Designing a nanobody against a phage tail assembly protein

The target is a phage tail assembly protein from Betaproteobacteria, or possibly one domain of it. Its site combines a strand near the N-terminus, a neighboring strand carrying acidic side chains, and a helical surface beside them.

Target sequence: MITQVGVLPVGIEVDGVVHSEFELRPQLVRDSIEALKDERAVGNDSLFGLALLAQQLMKLGSLQKEQITLDLLLDAYDVDMSVLMEAAASLRERLKTFRGEASQPAQAAATTA

Starting nanobody: QVQLVETGGGLVQAGGSLRLSCAASGRTFSAYIMAWFRQAPGTEREFVALIISPRFTKYADSVKGRFVISRDNDKNMAYLQMNSLKSEDTAIYYCGAGTGRFVIVDGNQVDLDYWGQGTQVTVSS

Predicted complex (target, then binder):
């Protein structure tokens, strides 16, 4: 499975521990459905986007998955959120060519006549 | 501009151990995502391990439990401790660095910005 792994510039503090390392998976259709279960995300694109990121985060420091919530992300510094949003956008873009990259354009050009 | 230099390769008997080192240039080493790859003759370059911090490492299944990746940010060094070596571990080992805030990981592929020249590891029976 393709993922984005990285590190937040500031990190999110929970109970005196700063959590900076992250792993994002690609957005699934299920994530949109789960995000809309929080009524605050209905009709609010910014909150919906944060709820999606909370679903996609497989890892954030040593936090349990259940701790990675919309409310947690609402208190994050904007510079950290910018990194997460960039990572998610980059992952989405890479996913568009994910299976195509296994073919390599130069290899395809060399193989057929 | 980041330069990476691997050392510590050599000939080792099966079952033995070897420690590879990667010296990195650059003032922001602590922010790099460091990784090791390897390539045997006639094969594609294969992911071995990556490290973001002591709390975030990932390993290829083929080396999990035998290899340990680490880093020393004060010395701008990354390390690969290789234990219980097998003949299948014979390869050129490359250190790589991602200098952005994140990198794509896809099984045996990691998009890194810089690579070292490699160091040969040969495991004899």
């Amino acid at each position: 499975m393709i993922t984005q792994v990285g590190v937040l510039p500031v990190g999110i503090e929970v109970d005196g521990v700063v959590h900076s390392e992250f792993e994002l998976r690609p957005q699934l259709v299920r994530d949109s459905i789960e995000a809309l279960k929080d009524e605050r995300a209905v009709g609010n694109d910014s909150l919906f986007g944060l709820a999606l990121l909370a679903q996609q985060l497989m890892k954030l420091g040593s936090l349990q998955k259940e701790q990675i919530t919309l409310d947690l992300l609402l208190d994050a510094y904007d510079v950290d959120m910018s990194v997460l949003m960039e990572a998610a956008a980059s992952l989405r873009e890479r996913l568009k060519t994910f299976r195509g990259e296994a073919s390599q354009p130069a290899q395809a050009a060399a193989t057929t006549a | 501009q980041v330069q990476l230099v691997e050392t510590g390769g050599g000939l080792v008997q099966a079952g033995g151990s070897l420690r590879l080192s990667c010296a990195a240039s650059g003032r922001t080493f602590s922010a790099y995502i460091m990784a090791w790859f390897r390539q045997a003759p006639g094969t594609e370059r294969e992911f071995v391990a990556l490290i973001i911090s002591p709390r975030f490492t990932k390993y290829a299944d083929s080396v999990k439990g035998r290899f340990v990746i680490s880093r020393d940010n004060d010395k701008n060094m990354a390390y690969l401790q290789m234990n219980s070596l097998k003949s299948e571990d014979t390869a050129i080992y490359y250190c790589g660095a991602g200098t952005g805030r994140f990198v794509i990981v896809d099984g045996n592929q990691v998009d890194l910005d810089y690579w070292g020249q490699g160091t040969q590891v040969t495991v004899s029976s």

Residues are numbered sequentially along each chain, without an antibody scheme. Nothing here is measured: all structures and binding effects are computational predictions.

The binder's CDR3 runs alongside the target's N-terminal strand, with binder R101, V103 and V105 making backbone hydrogen bonds to target V7, V5 and T3, respectively. Its CDR2 lies over target V5, E21 and their neighbors. Each variant makes replacements in the reference, the best design so far, and is compared with it.

Summary for I52R+F56E+I104S: a large predicted setback. In the reference, binder I52 rests on target V5, G6, V7 and E21, F56 covers V5, E21 to E23 and K59, and I104 sits among I2, Q4, L91 and R94. The variant has no reliable pose. Putting charges on a partly hydrophobic surface, with E56 near target glutamates, may be costly, but no single replacement can be blamed.

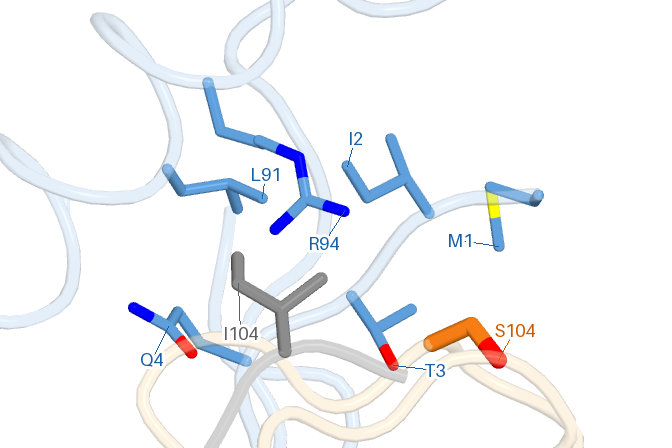
I104S near target I2, Q4, L91 and R94, with the variant laid onto the reference pose; the old side chain is gray, the new one orange and target residues blue. Dashes in these pictures mark polar contacts in a single prediction; only those that persist from model to model count as bonds in the text.

The effect of I52F+R55A on binding, judged against the reference, is a large predicted reduction. No dependable placement emerges. Binder R55 only grazes target V17, K59 and S62, whereas I52 lies directly on the N-terminal strand. An aromatic ring may be too bulky there, though the pair leaves this unproven.

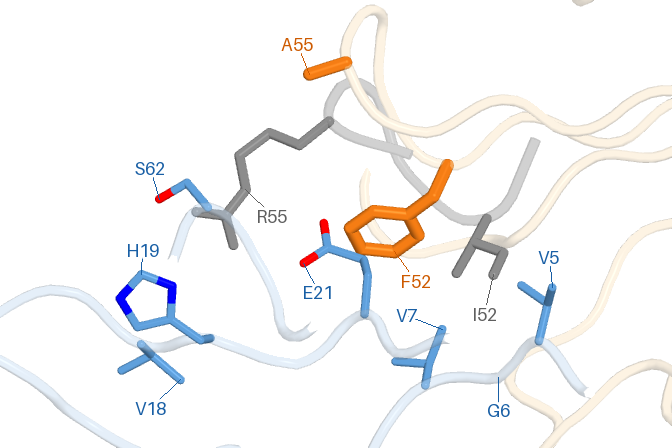
I52F+R55A with target V5, G6, V7, E21 and S62.

R101L+D111N — predicted call: much worse. Binder R101 lies against target V7, P9 and V83 and hydrogen-bonds to the backbone of V7 and L8, while binder D111 forms a salt bridge with target R94. Leucine has no side-chain donor and asparagine no charge. Either loss could explain why the variant's pose is uncertain.

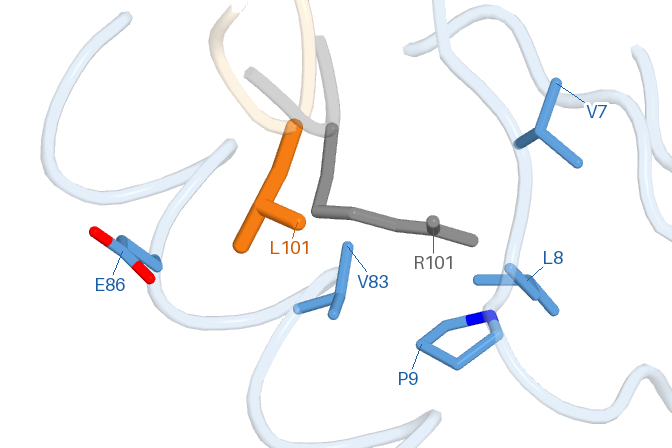
R101L with target V7, L8, P9 and V83.

Of the reference and the P54N+F102M variant, the better predicted binder is the variant, which becomes the reference. Binder position 54 makes no lasting target contact in either form. M102 keeps the phenylalanine's contacts with target Q4, V83, E86 and A87 and adds F22, perhaps because a flexible chain fits between strand and helix more easily. Binder L50 also reaches target V5, while some CDR2 packing and the I104 backbone bond to target Q4 disappear. The credit belongs to the pair.

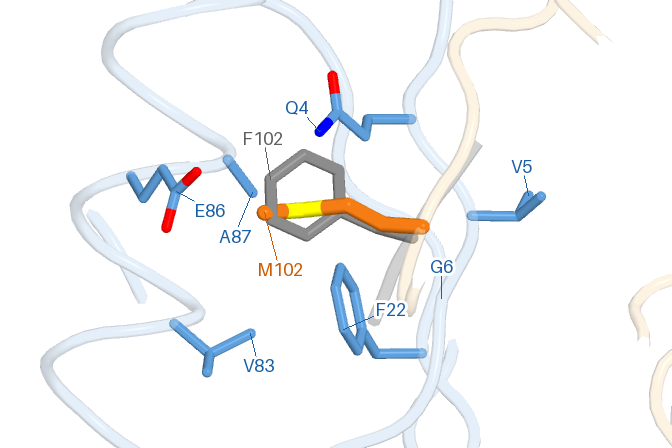
F102M with target Q4, F22, V83, E86 and A87.

Summary for R101V: a large predicted setback. This replacement alone leaves the binder without a credible pose. Short, branched valine probably cannot match arginine's reach across target P9 and V83, and its side chain cannot donate a hydrogen bond to the V7 backbone.

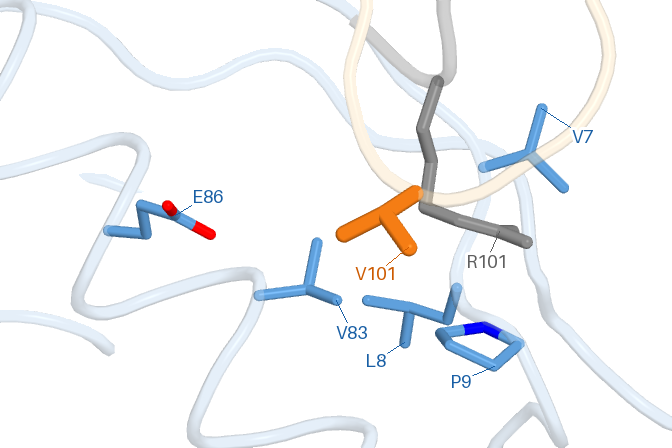
R101V with target V7, P9 and V83.

The predicted effect of R55S on binding, judged against the reference, is about neutral. Binder R55 only brushes target S62, and serine makes no persistent contact, so there appears to be little to lose. The reference keeps its arginine.

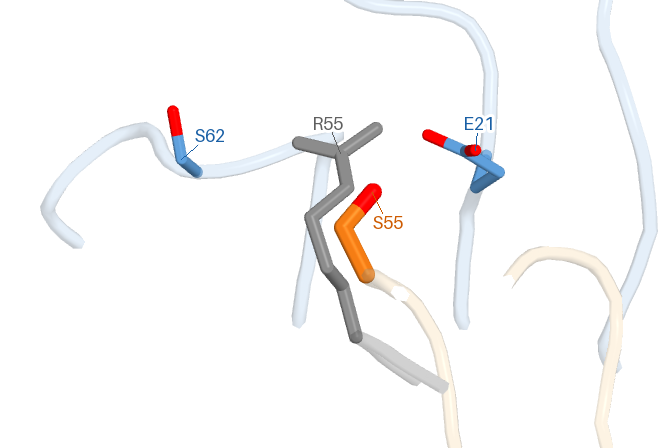
R55S with target E21 and S62.

R101F+I104Y — predicted call: much worse. Aromatic rings replace both the arginine at target V7 and the isoleucine among target I2, Q4, L91 and R94, and the binder cannot be placed with confidence. Given R101V, losing the arginine could be enough, so this says little about tyrosine at 104.

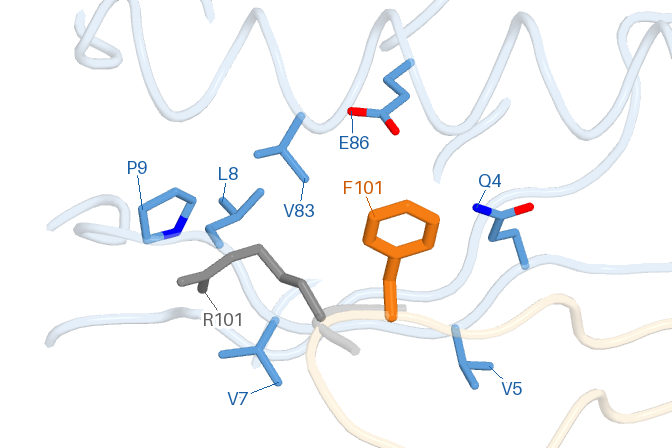
R101F, with the variant laid onto the reference pose, near target V7, P9 and V83.

Between the reference and the D106F variant, the predictions favor the reference. Binder D106 contacts target I2 and F98 and forms a salt bridge with R94. Phenylalanine touches all three and A102 as well, but cannot pair with the charge. Binder I104 regains its bond to target Q4, while L50 leaves target V5 and M102 leaves F22. The added hydrophobic surface apparently does not repay these losses.

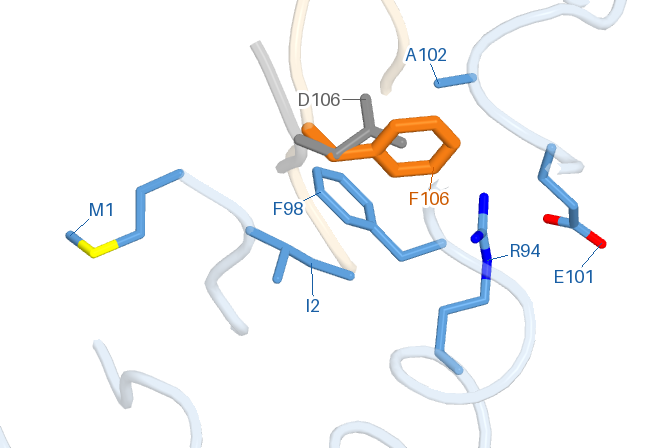
D106F with target I2, R94, F98 and A102.

Summary for V105Y: a predicted improvement, and the new reference. Tyrosine keeps the backbone bond to target T3 but gives up valine's packing on V5. Elsewhere, binder S53, F56 and I104 recover contacts with target E21, E23 and Q4, respectively, while L50 and I52 lose some packing. No new tyrosine contact explains the gain, which may come from how the loops settle.

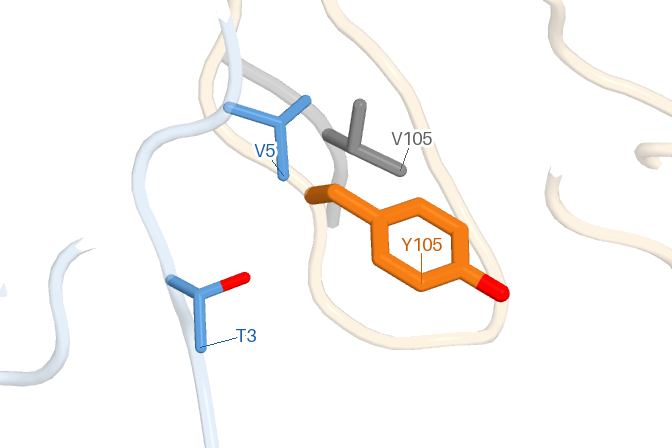
V105Y with target T3 and V5.

The effect of R101S on binding, judged against the reference, is a large predicted reduction. In this reference, binder R101 pairs backbone to backbone with target V7 and rests on P9. Serine holds neither contact and only skims target G6, V7, F22 and V83. The pose shifts, and binder M102 leaves target Q4 and F22. A small polar side chain seems unable to anchor this end of CDR3.

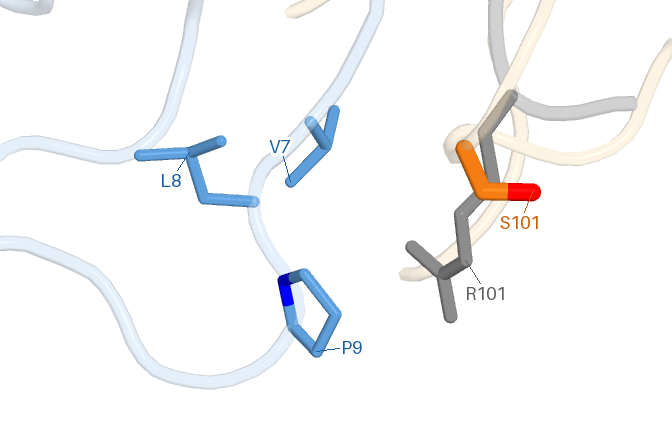
R101S with target V7, L8 and P9.

F56W+M102H+Q109R — predicted call: better, so all three are carried forward. Binder W56 keeps the phenylalanine's contacts and extends to target F22. H102 gives up target V83 and E86 but stays on Q4, F22 and A87, now with a hydrogen bond to Q4 that methionine did not offer. R109 reaches target S103, where glutamine only grazed E101 and A102. Binder R101 regains target V83, and K58 loses its salt bridge to target E23. Broader aromatic coverage and a polar partner for Q4 are plausible benefits, but this variant cannot separate them.

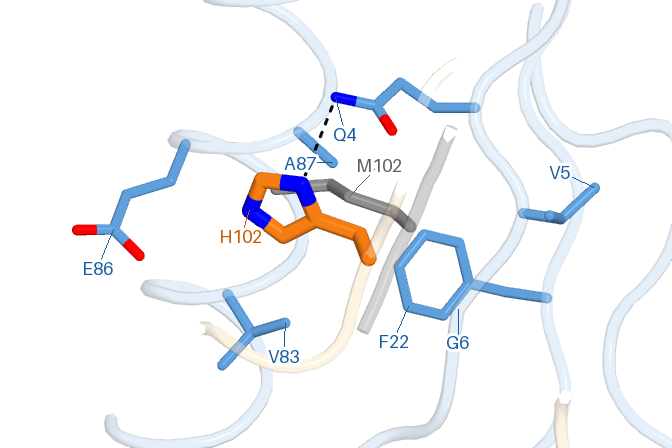
M102H with target Q4, F22, V83, E86 and A87.

Of the reference and the K58I variant, the better predicted binder is the reference, by a wide margin. Neither side chain holds a consistent target contact, so the contacts do not explain this. Lysine's earlier salt bridge with target E23 suggests that its charge may still help nearby.

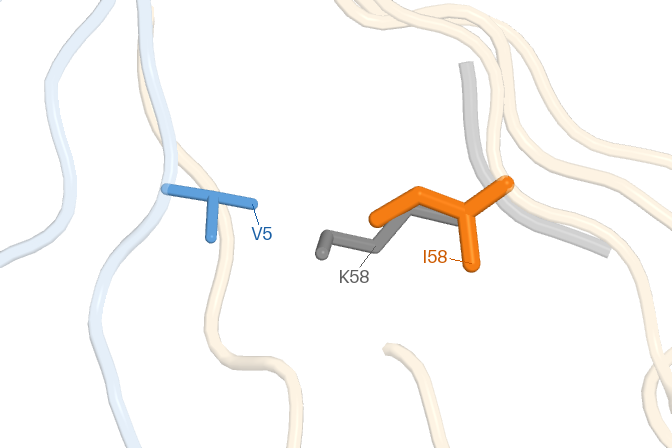
K58I with target V5.

Summary for I104S: a predicted improvement, adopted as the reference. Binder I104 contacts target I2, Q4, L91 and R94 and bonds to Q4 through its backbone. Serine stays on I2, lets go of L91 and R94, and hydrogen-bonds to Q4 through its side chain, while binder V103 loses a backbone bond to Q4. A small hydroxyl may suit this partly polar spot better than bulk. The same replacement was in the first variant, which shows how little a combined result says about each member.

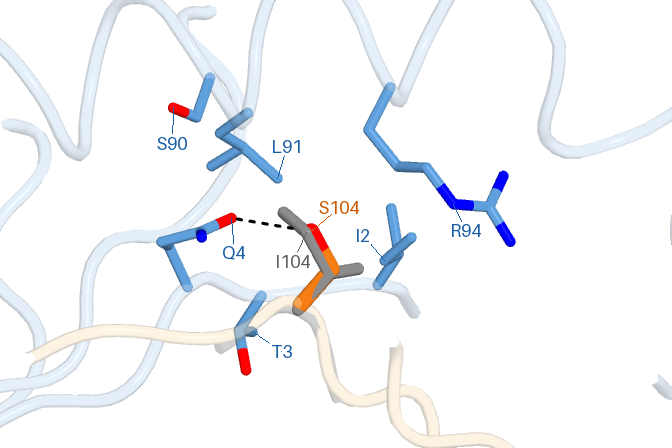
I104S with target I2, Q4, L91 and R94.

Judged against the reference, R101F is expected to reduce binding greatly. Phenylalanine still touches target V83, but arginine's hydrogen bonds to V7 and its packing on P9 are gone, and binder S104 slips off target I2. Size alone evidently cannot substitute for arginine's shape and polar tip.

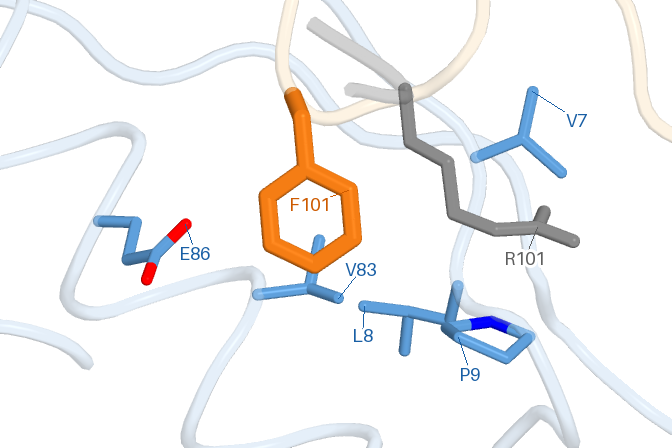
R101F with target V7, P9 and V83.

R101P — predicted call: much worse. The variant has no trustworthy pose. Proline removes the long side chain that reaches target P9 and V83. It also lacks a backbone NH and restricts the loop, which could disrupt pairing with target V7.

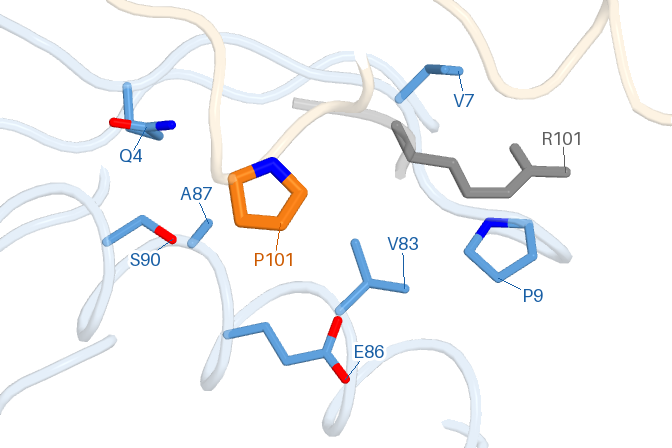
R101P, with the variant laid onto the reference pose, near target V7, P9 and V83.

Of the reference and the Y105N variant, the reference is predicted to bind far better. Binder Y105 holds target T3 through its backbone, which asparagine could do in principle, yet no convincing pose results. Valine and tyrosine both favor extended strands more than asparagine does, so this side chain may matter by shaping CDR3.

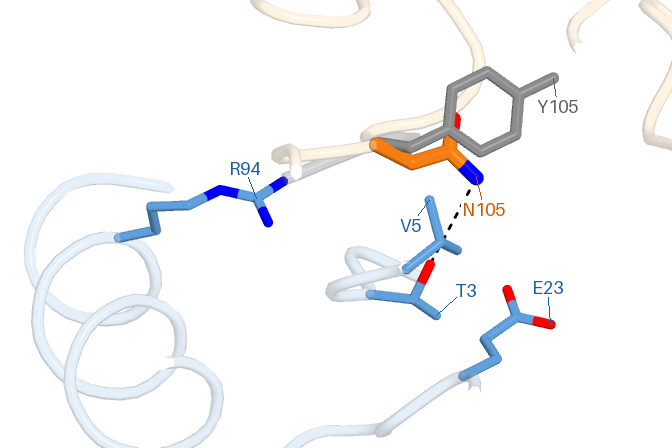
Y105N with target T3 and V5.

Summary for I33M: a large predicted setback. In the binder's CDR1, I33 lightly touches target G6 and V7, whereas methionine packs against G6. Binder K58 and Y105 gain contacts with target E23 and V5, respectively, and S104 loses I2. These changes do not account for so large a drop, though isoleucine may help support the neighboring loops.

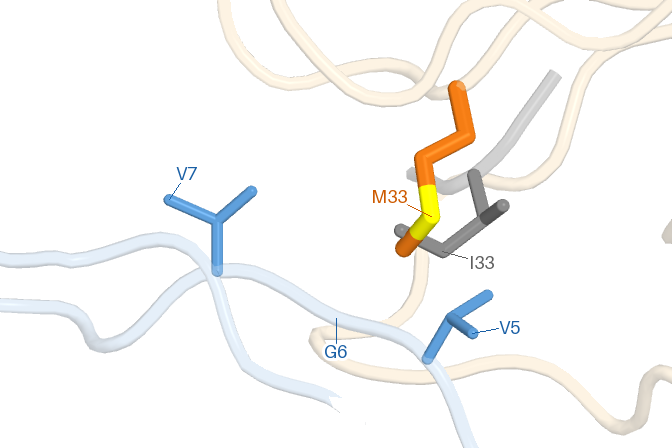
I33M with target V5, G6 and V7.

The effect of R109S on binding, judged against the reference, is a large predicted reduction. In the current reference, binder R109 forms a salt bridge with target E101, despite lying near the like charge of target R94. Serine makes no stable contact, and the gains by binder K58 at target E23 and Y105 at V5 do not compensate. Reaching E101 with a positive charge appears to be worth the nearby repulsion.

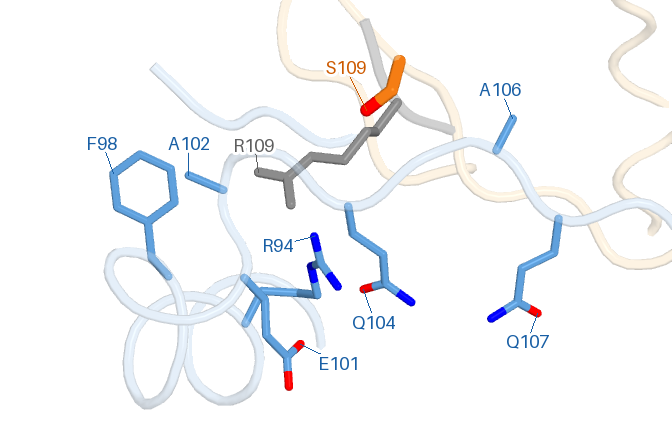
R109S with target R94, F98 and E101.

The best design overall is the reference established by I104S alone. It carries P54N+F56W+F102H+I104S+V105Y+Q109R relative to the start, has a confidently modelled interface, and is predicted to bind far better.

Final nanobody: QVQLVETGGGLVQAGGSLRLSCAASGRTFSAYIMAWFRQAPGTEREFVALIISNRWTKYADSVKGRFVISRDNDKNMAYLQMNSLKSEDTAIYYCGAGTGRHVSYDGNRVDLDYWGQGTQVTVSS

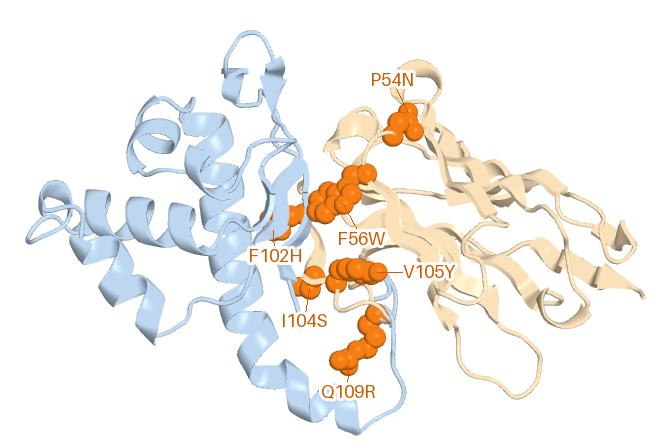
The whole final complex, with the target pale blue, the binder pale orange and side chains that differ from the start as orange spheres.

For this target, the predictions favor a CDR3 whose positions 101, 103 and 105 pair with the backbone of target V7, V5 and T3. Binder position 101 needs arginine, long enough to cover target P9 and able to hydrogen-bond to V7; every replacement tried there fares much worse. Tyrosine is preferred at 105 and a small hydroxyl at 104. Serine there and histidine at 102 both hydrogen-bond to target Q4, although the histidine's benefit is never isolated.

Around that strand, the predictions favor a large aromatic at binder 56 over target V5 and E21 to E23, and isoleucine at 52, with both positions tested only in combinations. Along the helical surface, they favor arginine at binder 109 for target E101 and aspartate over phenylalanine at 106, while the retained D111 pairs with target R94. Binder 55 tolerates serine in an earlier reference, though its arginine pairs with target E21 in the final model. The changes to avoid are removing R101, shortening R109, putting asparagine at 105, and assuming that binder I33 and K58 are free to change because they make little direct contact.